Mutating a nanobody against holo-[acyl-carrier-protein] synthase

The chemical problem at this site was to cover greasy side chains while accommodating the charges around them. The target, holo-[acyl-carrier-protein] synthase from a candidate division WOR-3 bacterium, presented a largely helical surface on which leucines and aromatic rings lay among arginines and acidic residues. Every structure and outcome below was computed, and none comes from a binding measurement.

Target sequence, possibly one domain of the protein: MTLFKMISVGVDIVSVRRISFLIEKYGNRFLERVYSKRERNYCNGKKDPPICFAGKFAAKEAVIKALSLKNVSLKNIEILNSDGAPFVVVNGEVINGVSISVSHERDFAVAVCAFIKEV

Starting nanobody: QVQLVESGGGLVRTGGSLRLSCAASGSSLRVKDMKWYRQAPGLQREWIATIEFDGFTKYASSVEGRFTGSRENEETVYLYLNNLEPEDTAVYYCEVIDYLSGVSYWGQGTQVTVSS

Predicted structure:
């Protein structure tokens, strides 16, 4: 049996200003549609919650691209933290072999997801 | 690239019903509103319904109670036209507004004709 490591990468960039607009326009309707309760509790504890929400939005989209997810709502792709390190839960299951990094610059959040699997 | 296709138009008698659909293909973004408009010959385009990203609906007073919008999924919405009258004869258009990109897209329209 020959084991190969395959790397799938997803990246996404999100405007913090546009996330802020959605929060202002729709409030909890937007937040509850896109983010889990755990994610909302985490971001609402930050000094600037829209920055946190934009980062998680970008991370969710990056995960979808890296894992080629289909028919999964954004709410069910959770970007969570343990001891400062992010991890991913999809439909209630922790996803192994995934690395996520999020960066912010001015009005944008960018996220990269790398997924390593053995073939 | 988002592409919009309206369908379901046709010829129907007064009092009849039709179901219009609007399918937005190529969209990877999940936070978008889909709006219905209509334009009768010689008149201005008129907003008639909005189906918001989470399925919430709003209607123009001219069609409220007769038209019902629904969201099938992230790509497709329907507009049910009931108790149609000759005054409802128009080309019906769908617009998708993607608030995260700030871009709106329009379909080609579908003709609805209501005969006496």

Residues are numbered sequentially along each chain, not by an antibody scheme. In the starting model, the binder's CDR1 placed Arg30 in a salt bridge with target Glu61, Val31 against target Leu22, Phe30 and Phe57, and Asp33 in a hydrogen bond with target Tyr26. In CDR2, Glu52 and Asp54 paired with target Arg29, while Phe53 and Phe56 added packing. In CDR3, Tyr99 and Leu100 made backbone hydrogen bonds to target Arg18. A script chose the mutations, and each variant was compared with the parent sequence, meaning the best design up to that point.

1. D54E/F56G/G102N underperformed badly in silico and was dropped. In the parent sequence, the binder's Asp54 had formed a salt bridge with target Arg29, Phe56 had rested against that arginine, and Gly102 had only grazed target Arg18. The variant had no reliable docked model. Glutamate keeps the charge but moves it outward, and glycine removes the ring altogether, so the fit around Arg29 may have suffered, though no single mutation could be blamed.

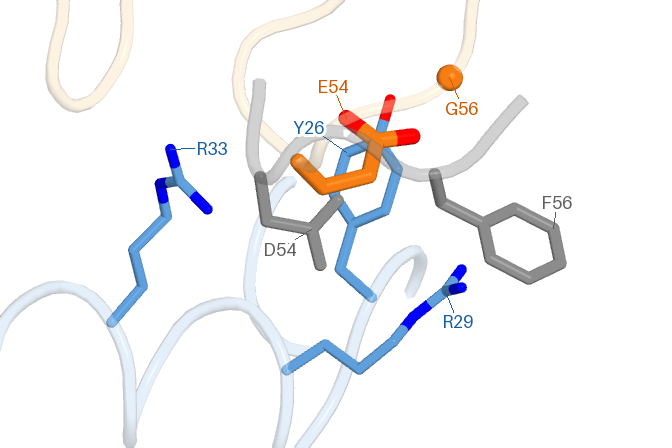
D54E/F56G near target Tyr26, Arg29 and Arg33, with old side chains in gray, new ones in orange and target residues in blue. In every panel, a dashed line is a polar contact in that particular model; the description keeps to bonds found in a majority of the models.

2. F53A was expected to be a much weaker binder and was discarded. The binder's Phe53 had lain against target Tyr26, Phe30 and Arg33, and with alanine no convincing complex emerged. A methyl group covers little of such a patch, which suggests that the ring was an anchor for CDR2.

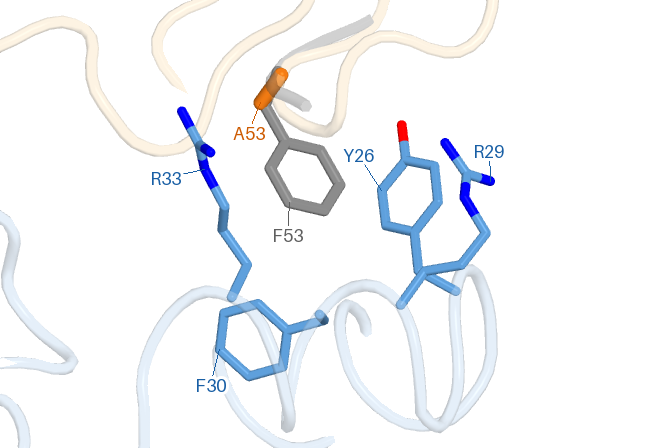
F53A overlaid on the parent pose, with target Tyr26, Arg29, Phe30 and Arg33.

3. Y99L outperformed in silico and became the parent sequence. Tyr99, in CDR3, had touched target Phe21 and Leu22 and hydrogen-bonded to target Lys25. Leu99 kept only the Leu22 contact and the backbone bond to target Arg18, and the bond from binder Asp33 to target Tyr26 also disappeared. These losses do not explain a gain, but a compact aliphatic side chain may have sat more comfortably against the helix.

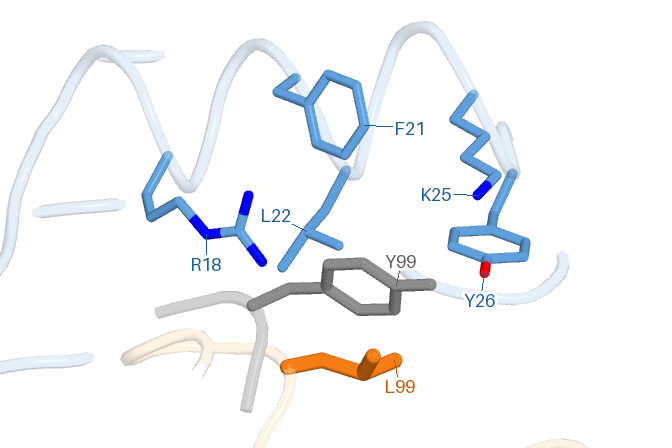
Y99L beside target Arg18, Phe21, Leu22, Lys25 and Tyr26.

4. With R30F/E52Q/L99W, predicted binding was weaker, so the parent sequence stayed. The nanobody docked differently. Its residue 30 left target Glu61, Ile64 and Leu74 for target Tyr26, Arg29 and Phe30. Binder Gln52, now neutral, lost the salt bridge to Arg29 and merely brushed target Arg18. Binder Trp99 lay on target Leu22 and Phe57 without the backbone bond to Arg18. The new rings found partners, but apparently not enough to repay the lost polar contacts.

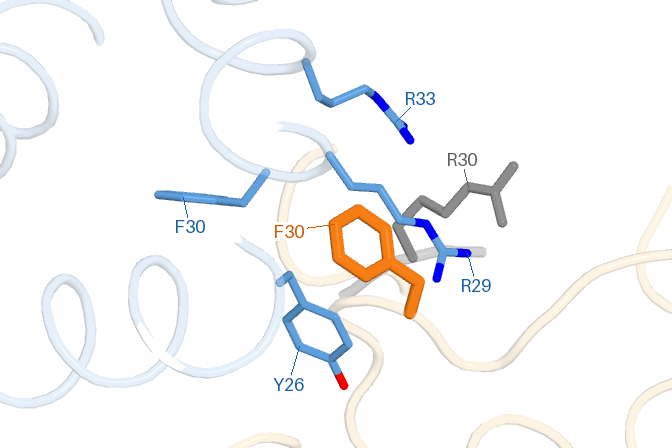
R30F with the earlier binder superposed on the variant's pose, near target Tyr26, Arg29, Phe30 and Arg33.

5. D54R was far inferior by the score and was rejected. It replaced the binder's Asp54, a salt-bridge partner of target Arg29, with a longer, positive side chain, and no trustworthy pose remained. Repulsion between the arginines is a plausible reason, and added bulk may have contributed.

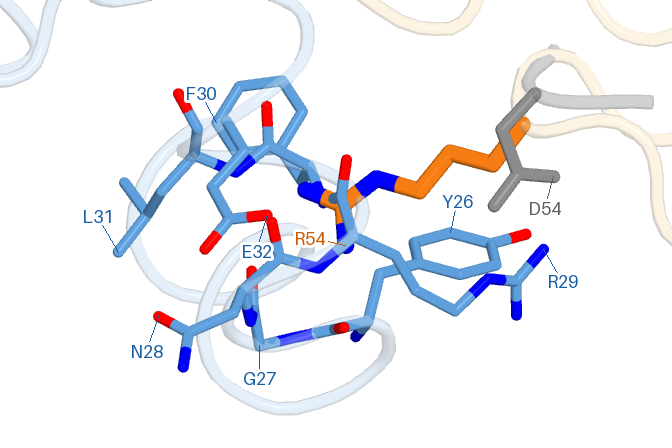
D54R overlaid on the parent pose, beside the target stretch from Tyr26 to Glu32, including Arg29.

6. L99F was expected to be a far weaker binder and was not kept. Binder Leu99 had combined packing on target Leu22 with a backbone bond to target Arg18, whereas the phenylalanine variant could not be placed with confidence. Hydrophobicity alone evidently did not suffice. A rigid ring may fit poorly here, although the contacts do not establish why the starting tyrosine had been tolerated.

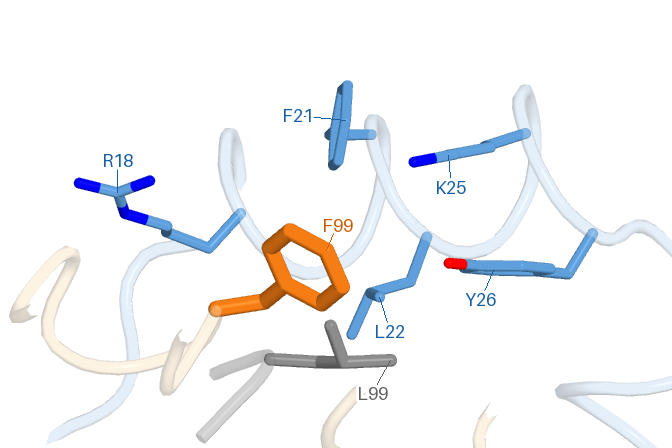
L99F near target Arg18, Phe21, Leu22, Lys25 and Tyr26.

7. R30Y/S101Q left predicted binding about level, and the parent sequence was retained. In CDR1, Tyr30 gave up the arginine's salt bridge with target Glu61 but still lay against target Ile64 and Leu74. In CDR3, Ser101 had lacked a steady partner, and Gln101 only skimmed target Arg18. The salt bridge therefore looked dispensable, perhaps because the ring covered the hydrophobic neighbors well.

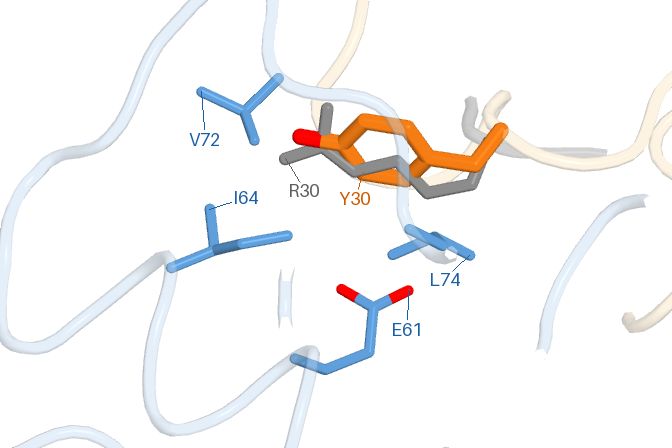
R30Y among target Glu61, Ile64, Val72 and Leu74.

8. E52D/D54K underperformed by a wide margin in silico and was set aside. Both original binder acids had paired with target Arg29, and the variant yielded no dependable pose. Aspartate shortened one partner while lysine reversed the charge of the other. The result resembled that of D54R, but the two mutations could not be separated.

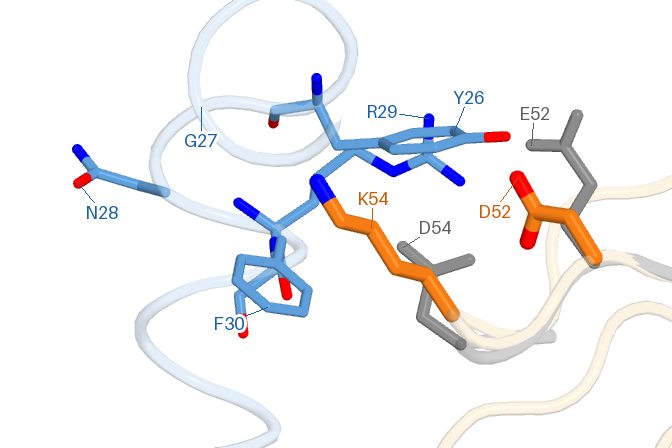
E52D/D54K overlaid on the parent pose, with the target stretch from Tyr26 to Phe30, including Arg29.

9. V31I/F56Y was superior by the score, and both mutations entered the parent sequence. Binder Val31 had contacted target Phe30 and Phe57, whereas the larger Ile31 reached target Val34. Tyr56, like the phenylalanine just before it, made only glancing contact with target Arg29. Elsewhere, binder Asp33 regained its bond to target Tyr26, and binder Leu100 lost contact with target Leu22. A better seating of CDR1 is a reasonable inference, though neither mutation was tested alone.

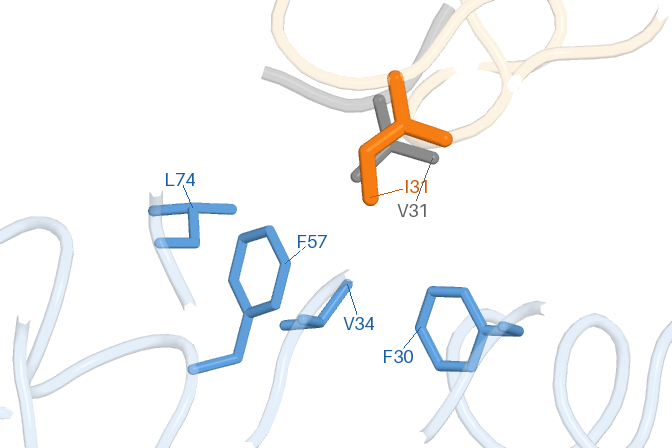
V31I with target Phe30, Val34, Phe57 and Leu74.

10. For F53T/D98Q/L99V, predicted binding was much weaker, and the variant was abandoned. Binder Phe53 had spanned target Tyr26, Arg29, Phe30 and Arg33, Leu99 had touched target Leu22 and Tyr26, and Asp98 had held no lasting contact. No credible complex was found after two packing residues shrank together. Given F53A, losing the ring might have been enough, so little could be concluded about the other mutations.

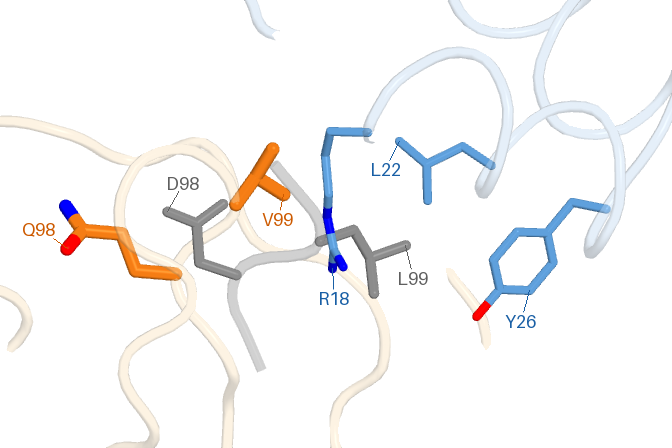
D98Q/L99V overlaid on the parent pose, near target Arg18, Leu22 and Tyr26.

11. L99Y was expected to be a weaker binder, so leucine stayed. The restored binder tyrosine lay along target Phe21, Leu22 and Lys25 but lacked the leucine's Tyr26 contact and backbone bond to target Arg18. Binder Leu100 recovered target Leu22, while binder Arg30 lost target Ile64. This reversal agreed with variant 3 and suggested that the ring shifted how the loops sat.

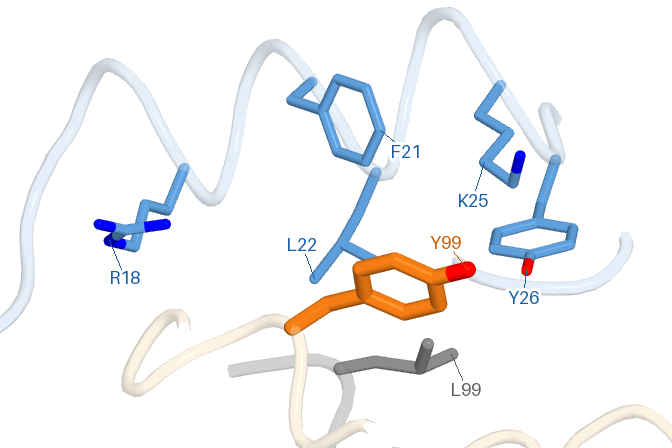
L99Y alongside target Arg18, Phe21, Leu22, Lys25 and Tyr26.

12. R30I/D54K proved far inferior by the score and went no further. It removed the side chains behind two salt bridges, from binder Arg30 to target Glu61 and from binder Asp54 to target Arg29, and its placement was unresolved. Since variant 7 had tolerated losing the former, the positive charge at position 54 was the likelier culprit, although Ile30 was never tried alone.

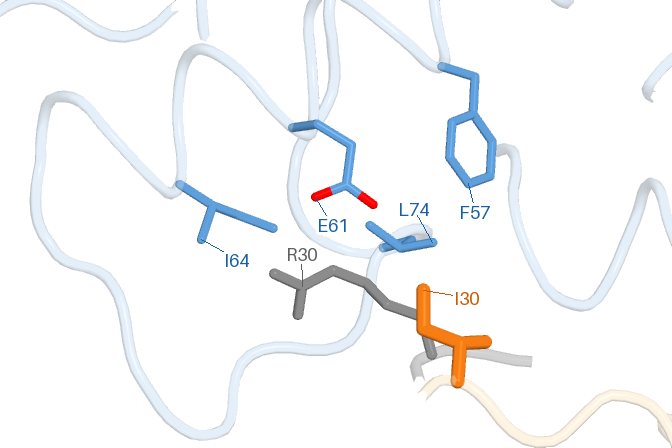
R30I overlaid on the parent pose, among target Phe57, Glu61, Ile64 and Leu74.

13. R30Y performed about as well as the parent sequence in silico and was not adopted. Binder Tyr30 touched target Glu61, Ile64 and Leu74, as arginine had, but without the salt bridge. Binder Leu100 also picked up target Val14. This single mutation supported the idea that a large side chain could serve at position 30 without being charged.

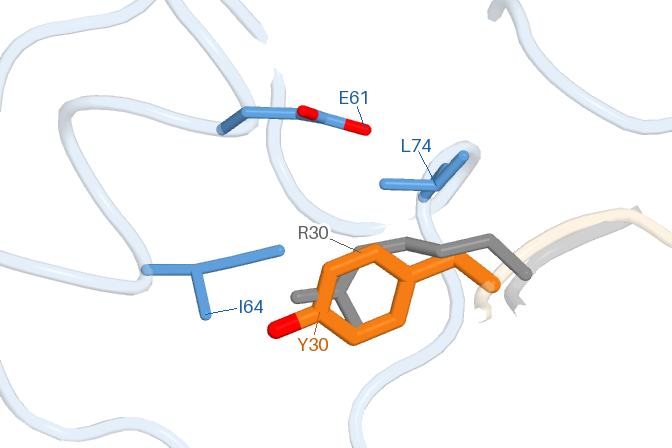
R30Y next to target Glu61, Ile64 and Leu74.

14. Y56R/L99Y underperformed in silico, leaving the parent sequence in place. Binder Arg56 pressed against target Arg29, bringing like charges together, and Tyr99 again traded the Arg18 bond and Tyr26 contact for target Phe21 and Lys25. Binder Ile31 and Leu100 gained packing on target Leu22, and Leu100 on target Ile19, while binder Arg30 lost packing on target Glu61 and Ile64. L99Y had already been unfavorable alone, so any cost of Arg56 remained uncertain.

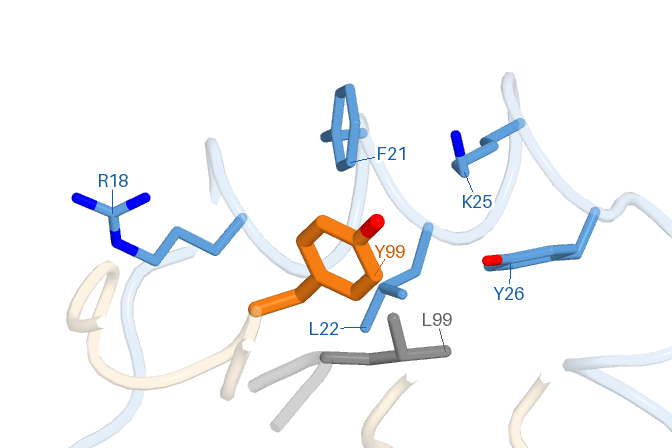
L99Y with target Arg18, Phe21, Leu22, Lys25 and Tyr26.

15. S101Q made no appreciable difference to predicted binding and was not carried forward. Serine and glutamine both only brushed target Arg18, as expected of a binder position at the rim. A backbone hydrogen bond appeared between binder Phe53 and target Arg33, with no evident benefit.

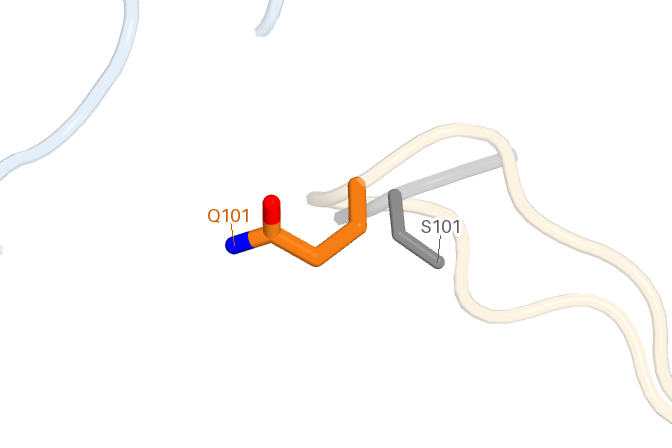
S101Q, with no target residue close enough to be drawn.

16. R30K/F53N was expected to be a much weaker binder and was discarded. The contacts of binder Arg30 around target Glu61, and of binder Phe53 around target Tyr26 and Phe30, gave way to an uncertain pose. Lysine preserved the charge, whereas asparagine put a small polar group in place of a ring. F53N was thus the stronger suspect, in keeping with F53A.

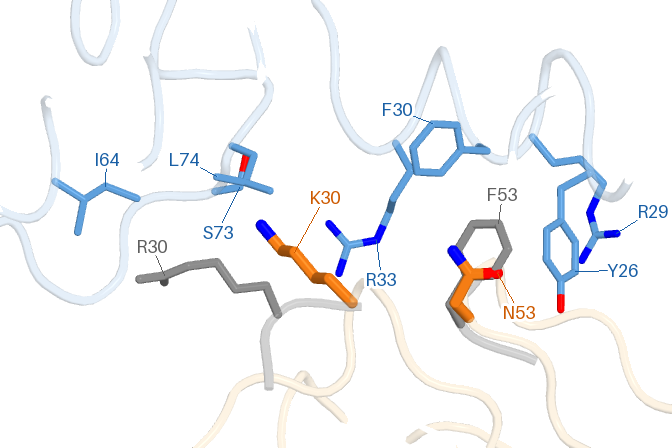
R30K/F53N overlaid on the parent pose, with target residues including Tyr26, Phe30, Arg33, Ile64 and Leu74.

17. With R30Y/I31L/L100E, predicted binding was stronger, and all three mutations were kept. Binder Tyr30 left target Glu61 and Ile64, packed against target Arg33, Ser73 and Leu74, and hydrogen-bonded to Ser73 and the backbones of Arg33 and Leu74. Binder Leu31 kept target Val34 and added Phe57. Binder Glu100 retained the leucine's Phe57 contact and backbone bond to target Arg18, but approached the like charges of target Asp12 and Glu61. R30Y alone had been neutral, so the gain seemed to need one or both companions. Better CDR1 contacts may have outweighed the repulsion.

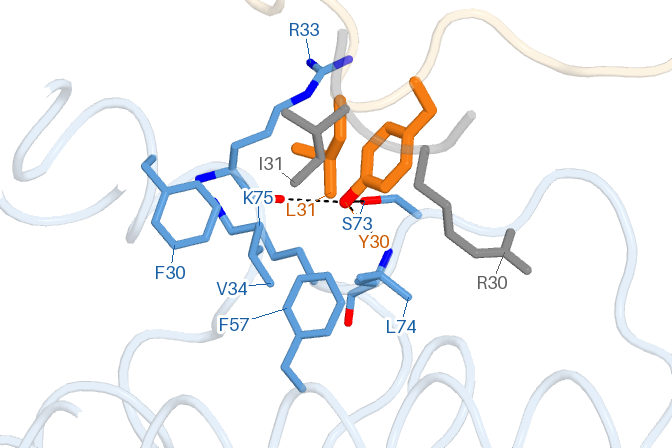
R30Y/I31L among target Phe30, Arg33, Val34, Phe57, Ser73, Leu74 and Lys75.

Variant 17 was the best design overall, carrying R30Y/V31L/F56Y/Y99L/L100E relative to the start. It was far superior to the starting nanobody by the score, although its modelled interface was only moderately confident.

Final sequence: QVQLVESGGGLVRTGGSLRLSCAASGSSLYLKDMKWYRQAPGLQREWIATIEFDGYTKYASSVEGRFTGSRENEETVYLYLNNLEPEDTAVYYCEVIDLESGVSYWGQGTQVTVSS

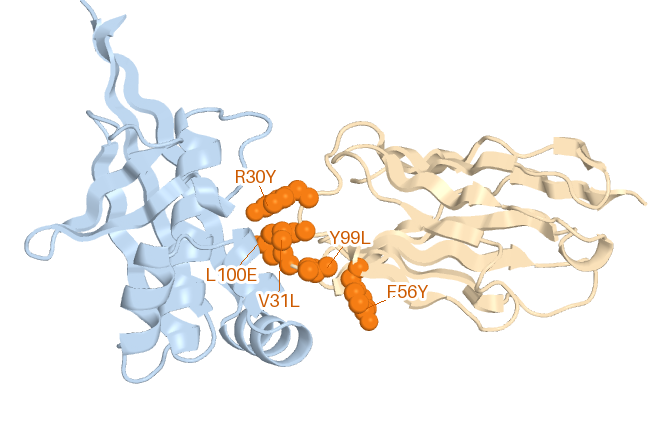
The final complex, with the target in pale blue, the binder in pale orange and side chains that differ from the start as orange spheres.

The predictions favored a binder whose CDR2 placed an aromatic ring, Phe53, on target Tyr26, Arg29, Phe30 and Arg33, with the acids Glu52 and Asp54 paired to Arg29. In CDR3 they favored leucine at position 99, against target Leu22 and Tyr26, with the backbone of residues 99 and 100 bonded to target Arg18. Binder Asp33 bonded to target Tyr26 and framework Glu74 paired with target Arg33 in the final model, but neither was mutated.

CDR1 allowed more freedom. The best combination had an aliphatic residue at position 31 facing target Val34 and Phe57, and a tyrosine at position 30 offering both packing and hydrogen bonds near target Ser73 and Leu74. Position 101 was indifferent to serine or glutamine, while the individual value of Tyr56 and Glu100 remained unknown. The changes to avoid, by these predictions, were a small side chain at 53, a positive charge at 54 and an aromatic ring at 99.